Biochemist: A lone tryptophan sits in this site, on a helix beside a leucine-rich strand. The target is a SagB/ThcOx family dehydrogenase from Massilia eburnea, and the binder is a 71-residue minibinder.

Target sequence: MSMVDILRRRCSQRTFAPASLPLYQLSRLLWAAAGYNRPDHRTAPSAYNNQETDVYVALKEGLYCYDAGLNLLLNVNAEDIRHLTGTQDFVADAPVNLIFVADLARMQLVEPDEMLQMAAIAAGCMSQNVALMCAAEGLASVPRALIDRERLAAAMGLGLNQHILLAQSIGEPMPARANGAGA

Starting binder: MSPEDRAEALALARRLAPIDIDTPYYARNGVISYDPEEEPPDPSTAGLSPEDRAEAERIKRRLRELEERAR

Co-folded model of the target and the binder:
């Protein structure tokens, strides 16, 4: 599949089948977001290569943080917090919700009043890489900014330097509904 | 998993990460674990050199051994 074919397929989709993703697909999505495709550099750019953004994974089974250097899911807790990752109804239906969290303590050479803007740009690149991988894998995804960040940060145990930038729901696409059913 | 086995598992995961992007490991309850039933139909390692593919398989075999010792 060419890059043009992937770009033609990429779109935001908000209806998800309830099935969990195979772990190899989850791994590919996480690598696309935050993985290293060469020594000390991620697939997605960041200002001065600060790599300030961590990807958390909210699953039915619990909350995990992705360690890109180890390609490893670190368990944060066993709670299903998917319903907290956004204010819209579909977030709890998606089997995977990614949460992009900047740690501003890792940002060097960036002026304090520009840190969140630069981190948000980098998180956007990471999220788009995930969307392109979803298109290649036949998965549905939608990035989201409508988040009660204070409530979600508390549930995740985030510190004062950690800022939620974006979330992204992912799953297998739901088949078209029968006539008269809304989506 | 003993501290020694866990340190070896983490070192192996670090070596595997750049060569096999399909094989995520979980770190929970002090154990590094992997579920082999989730092998991809189109593995990311297929485009690698024979040497890198063999290295990936050797690492995964050792990780399975370390996981089994933790049972």
């Amino acid at each position: 599949m060419s890059m043009v074919d992937i770009l033609r397929r990429r779109c935001s989709q908000r209806t998800f089948a309830p099935a969990s993703l195979p772990l190899y697909q989850l791994s590919r999505l996480l690598w696309a977001a935050a993985g290293y495709n060469r020594p000390d550099h991620r697939t997605a750019p960041s200002a001065y290569n600060n790599q300030e953004t961590d990807v958390y994974v909210a699953l039915k089974e619990g909350l995990y943080c992705y360690d890109a250097g180890l390609n490893l899911l670190l368990n944060v807790n066993a709670e299903d917090i998917r319903h907290l990752t956004g204010t819209q109804d579909f977030v709890a239906d998606a089997p995977v919700n990614l949460i992009f969290v900047a740690d501003l303590a890792r940002m060097q050479l960036v002026e304090p009043d520009e840190m969140l803007q630069m981190a948000a740009i980098a998180a956007g690149c990471m999220s788009q890489n995930v969307a392109l991988m979803c298109a290649a894998e036949g998965l549905a995804s939608v990035p989201r900014a409508l988040i009660d960040r204070e409530r979600l940060a508390a549930a995740m145990g985030l510190g004062l330097n950690q800022h939620i930038l974006l979330a992204q729901s992912i799953g297998e696409p739901m088949p078209a509904r029968a006539n008269g059913a809304g989506a | 998993m003993s501290p020694e086995d866990r340190a070896e598992a983490l070192a192996l995961a670090r070596r595997l990460a750049p060569i096999d992007i399909d094989t995520p490991y979980y770190a929970r309850n002090g154990v590094i674990s992997y579920d082999p039933e989730e092998e991809p139909p189109d593995p990311s390692t297929a485009g690698l050199s024979p040497e890198d593919r063999a290295e990936a398989e050797r690492i995964k075999r050792r990780l399975r051994e370390l996981e089994e010792r933790a049972r």

Structural biologist: All the structures and outcomes here are model predictions, untested by experiment.

Biochemist: Take A13I+Y26F. Binder Ala13, in the first helix, grazes target Leu70, while Tyr26, in the first strand, rests on target Leu23, Tyr64 and Leu73.

Structural biologist: The pair is predicted to boost binding greatly and becomes the baseline. Ile13 reaches target Leu70 and Leu72, though binder Ile32 leaves Leu72. Phe26 keeps the tyrosine's partners. Better nonpolar packing may help, but neither substitution can be credited alone.

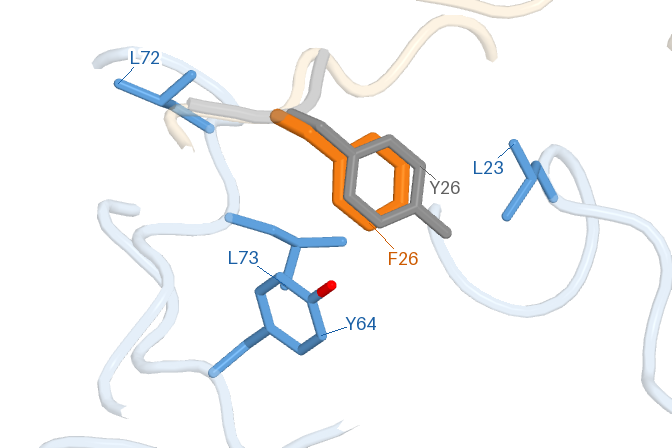
Y26F beside target Leu23, Tyr64 and Leu73, with the old side chain gray, the new one orange and target residues blue. Throughout, dashed lines are the polar contacts of just the one model drawn; the text follows the consensus of the predictions, so the two can differ.

Biochemist: What about P40I+P41E? Both loop prolines lie against target Tyr24.

Structural biologist: Predicted binding is about the same, so the baseline stays. Both replacements still touch Tyr24, and Glu41 adds a backbone hydrogen bond to target Arg28, without evident benefit.

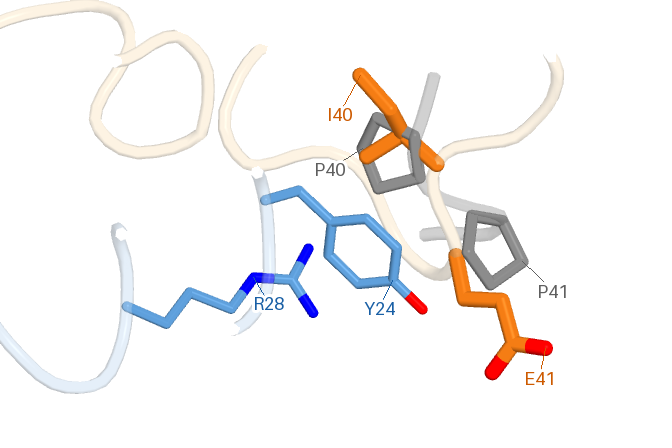
P40I+P41E with target Tyr24 and Arg28.

Biochemist: And I13L+P24I? Ile13 touches target Leu70 and Leu72; Pro24, just before the binder's strand, touches target Leu23 and Ser27.

Structural biologist: This variant is predicted to boost binding and is the new baseline. Leu13 keeps the same partners. Ile24 retains Ser27 and trades Leu23 for target Tyr66, Asn71 and Leu73, although some loop contacts with target Tyr24 and Arg28 disappear. I suspect the branched side chain fills the space between the target's helix and strand better, but its effect isn't isolated.

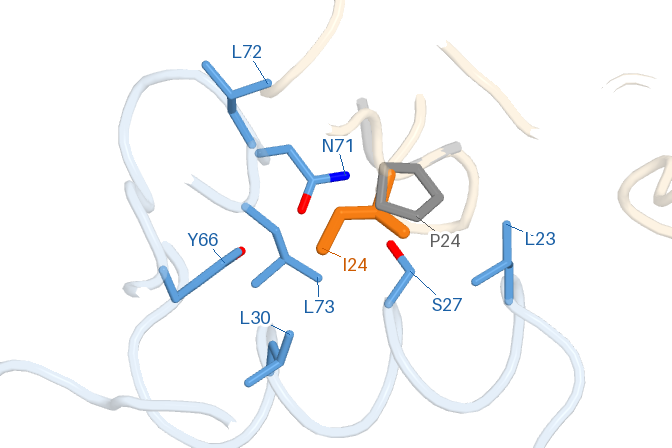
P24I among target Leu23, Ser27, Tyr66, Asn71 and Leu73.

Biochemist: How does A27L+T45A fare? Binder Ala27 touches target Leu72 and Leu74 and pairs its backbone with Leu73 and Asn75. Loop residue Thr45 has no lasting target contact.

Structural biologist: Predicted binding hardly moves, and the baseline stands. Leu27 reproduces alanine's contacts and Ala45 stays off the interface. The extra bulk finds no new partner.

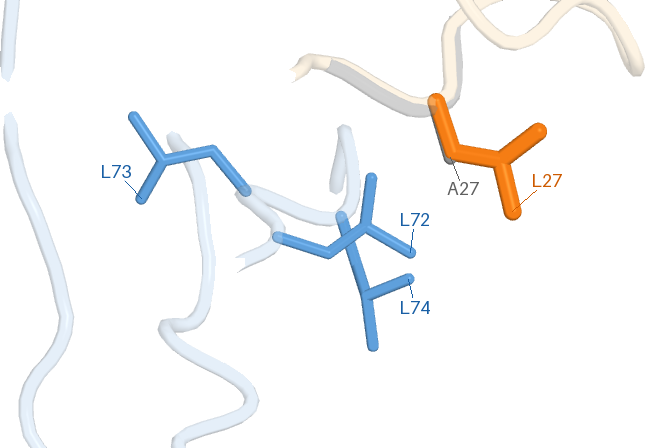
A27L beside target Leu72, Leu73 and Leu74.

Biochemist: Suppose that strand substitution comes as T23S+A27L. Binder Thr23, in a loop, makes a backbone hydrogen bond to target Asn71.

Structural biologist: Binding is predicted to hold steady, so neither is kept. Ser23 preserves the bond and Leu27 the strand pairing. Threonine's methyl group seems dispensable.

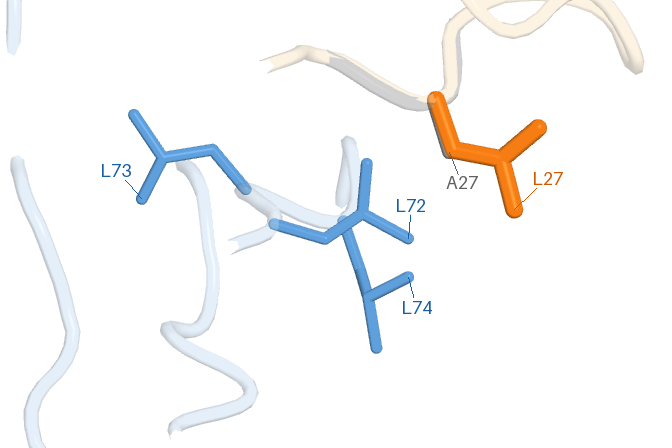
A27L with target Leu72 through Leu74.

Biochemist: What of I24W+A27L? Ile24 sits against target Ser27, Tyr66, Asn71 and Leu73, with Ala27 on the paired strand.

Structural biologist: That is predicted to diminish binding sharply and is dropped. Trp24 touches target Leu23, Ser27 and Leu73 but misses Tyr66 and Asn71, and binder Tyr25 loses its backbone bond to Asn71. Since Leu27 is tolerated in the other variants, the likely cause is an indole too bulky to fit without disturbing the pairing.

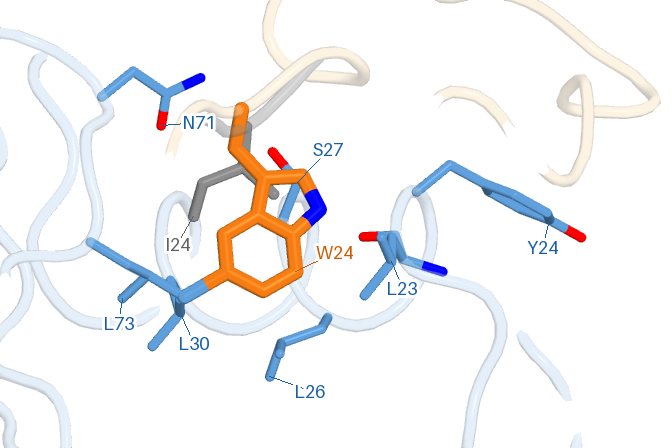
I24W near target Leu23, Ser27, Asn71 and Leu73.

Biochemist: Consider D22I+A27D. Loop residue Asp22 forms a salt bridge with target Arg28, and Ala27 lies by target Leu72 and Leu74.

Structural biologist: Little changes in predicted binding, and the baseline remains. Ile22 gives up the salt bridge and leans on target Tyr24, while Asp27 maintains the backbone bonds. The bridge appears replaceable.

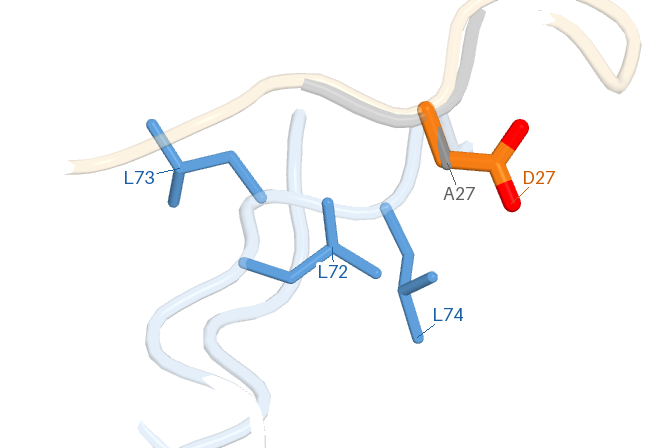
A27D alongside target Leu72, Leu73 and Leu74.

Biochemist: And I21P+A27S, changing that alanine and the loop isoleucine? Ile21 touches the tryptophan, target Trp31, and makes a backbone hydrogen bond to target Ser27.

Structural biologist: The prediction is level with the baseline, which stays. Pro21 retains both interactions and binder Ser27 pairs as alanine does. Position 27 seems to work mainly through its backbone.

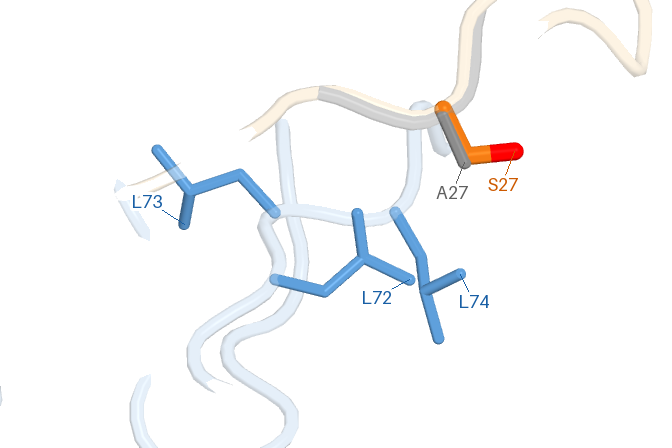
A27S next to target Leu72, Leu73 and Leu74.

Biochemist: What does L10T+D35V do? Helix residue Leu10 only brushes target Leu70 and Leu72, as loop residue Asp35 does target Leu23.

Structural biologist: It is predicted to leave binding much as it is, and isn't adopted. Thr10 settles on Leu70, and Val35 and binder Glu37 engage Leu23. These added contacts may be too peripheral to matter.

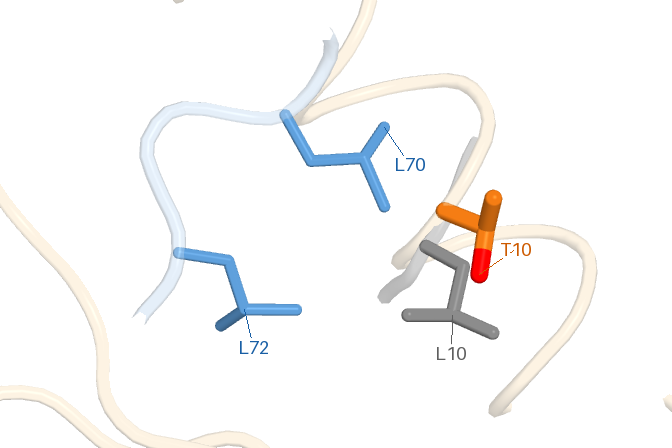
L10T near target Leu70 and Leu72.

Biochemist: How about D22E+F26R? Asp22 bridges to target Arg28, and Phe26 covers target Leu23, Tyr64 and Leu73.

Structural biologist: Predicted binding is comparable, so the baseline holds. Glu22 keeps the salt bridge. Arg26 loses Leu23 but still lies along Tyr64 and Leu73, and forms a salt bridge with target Glu61. Its long chain and charge may compensate for the missing ring.

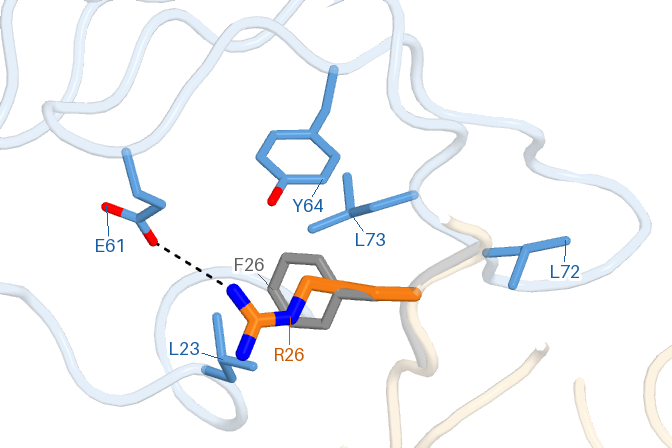
F26R with target Leu23, Glu61, Tyr64 and Leu73.

Biochemist: Take I21Q+P43Y. Ile21 meets target Trp31 and Ser27; loop residue Pro43 has no consistent partner.

Structural biologist: No appreciable shift in binding is predicted, and neither carries forward. Gln21 keeps isoleucine's interactions, and Tyr43 reaches target Tyr24, which again seems to offer little.

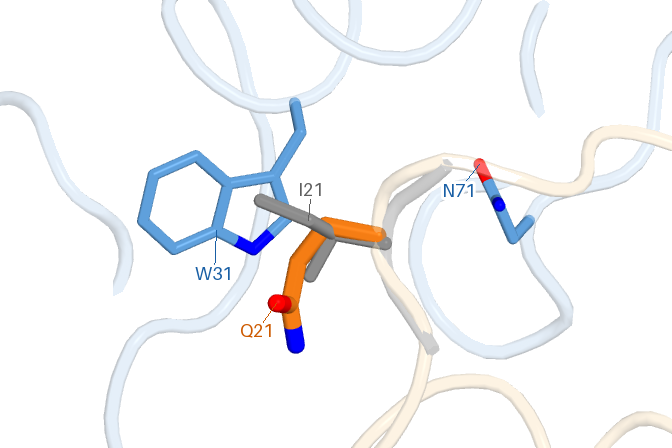
I21Q beside target Trp31 and Asn71.

Biochemist: And L13N+P41T? Leu13 rests on target Leu70 and Leu72, while Pro41 now just skims target Tyr24.

Structural biologist: Binding is expected to stay similar, leaving the baseline in place. Asn13 touches only Leu70, and Thr41 has no stable contact. Binder Ile24 picks up Leu72, perhaps compensating. A large hydrophobic residue at 13 doesn't look essential.

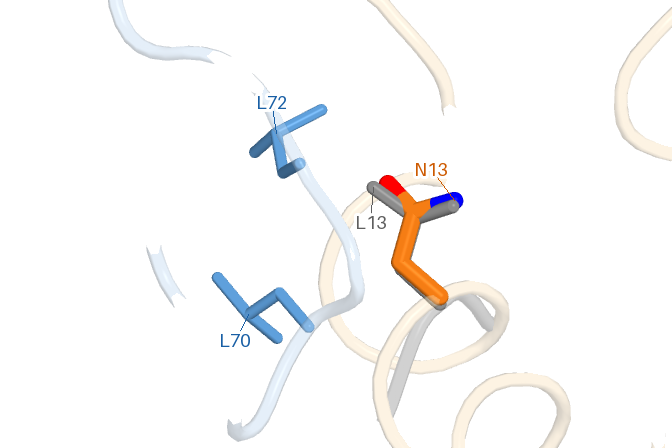
L13N with target Leu70 and Leu72.

Biochemist: What happens with I21G+Y25F? Ile21 lies on target Trp31, and Tyr25 pairs its backbone with target Asn71 and Leu73.

Structural biologist: Predicted binding is essentially unchanged, as is the baseline. Gly21 loses Trp31 but keeps the backbone bond to target Ser27, and Phe25 pairs normally. Neither the tryptophan contact nor the tyrosine hydroxyl seems necessary.

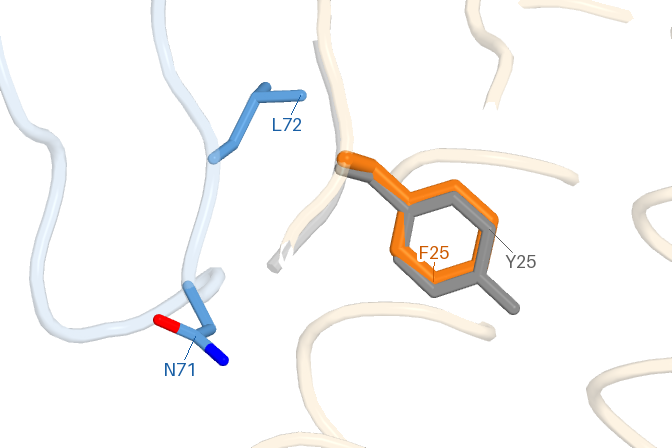
Y25F near target Asn71 and Leu72.

Biochemist: Consider I24Q+Y25R. Ile24 contacts target Ser27, Tyr66, Asn71 and Leu73, and Tyr25 makes those two backbone pairings.

Structural biologist: Together they are predicted to diminish binding greatly, and are discarded. Gln24 hydrogen-bonds to Ser27 but abandons the other partners, while Arg25 pairs only with Leu73. A polar amide probably replaces isoleucine's packing poorly, though the arginine may share responsibility.

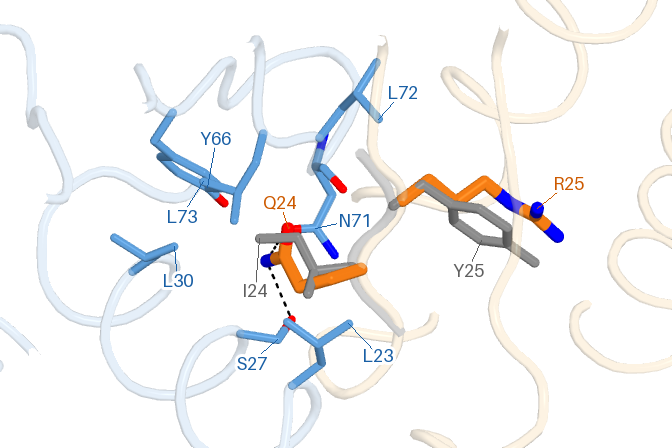
I24Q+Y25R among target Ser27, Tyr66, Asn71 and Leu73.

Biochemist: And A27P+D35E? Ala27 has its backbone bonds to target Leu73 and Asn75, and Asp35 grazes target Leu23.

Structural biologist: This pair is predicted to diminish binding and isn't kept. Pro27 still touches target Leu72 and Leu74, but both backbone pairings vanish; Glu35 remains marginal. Proline is the likely cause because, unlike the other residues tried at 27, it has no amide hydrogen to donate and suits strands poorly.

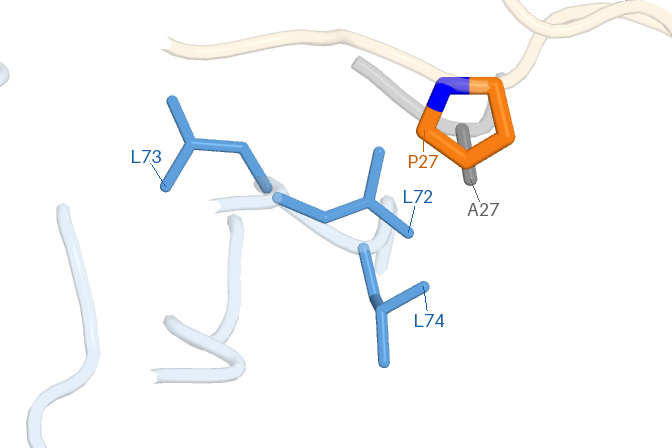
A27P against target Leu72, Leu73 and Leu74.

Biochemist: Which design comes out best, and what does this target want?

Structural biologist: The one carrying A13L+P24I+Y26F, which is predicted to bind far better than the start, with a confidently modelled interface.

Final binder: MSPEDRAEALALLRRLAPIDIDTIYFARNGVISYDPEEEPPDPSTAGLSPEDRAEAERIKRRLRELEERAR

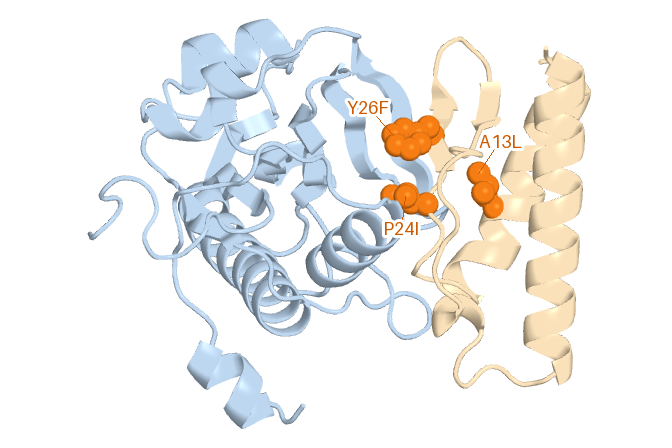
The final complex, with the target pale blue, the binder pale orange and side chains that differ from the start as orange spheres.

Structural biologist: The predictions favor an intact strand pairing, from binder positions 25 and 27 to target Asn71, Leu73 and Asn75, with a medium-sized, branched hydrophobic residue at 24. Tyrosine or phenylalanine suits 25, and 27 accepts small, bulky or charged side chains. Phenylalanine at 26 and leucine at 13 cover the target's leucines, though arginine and asparagine, respectively, are tolerated. The substitutions tried at 21 to 23 and in the outer loops bring no predicted gain. Avoid tryptophan at 24, glutamine there combined with arginine at 25, and proline at 27, all of which accompany broken backbone pairing and weaker predicted binding.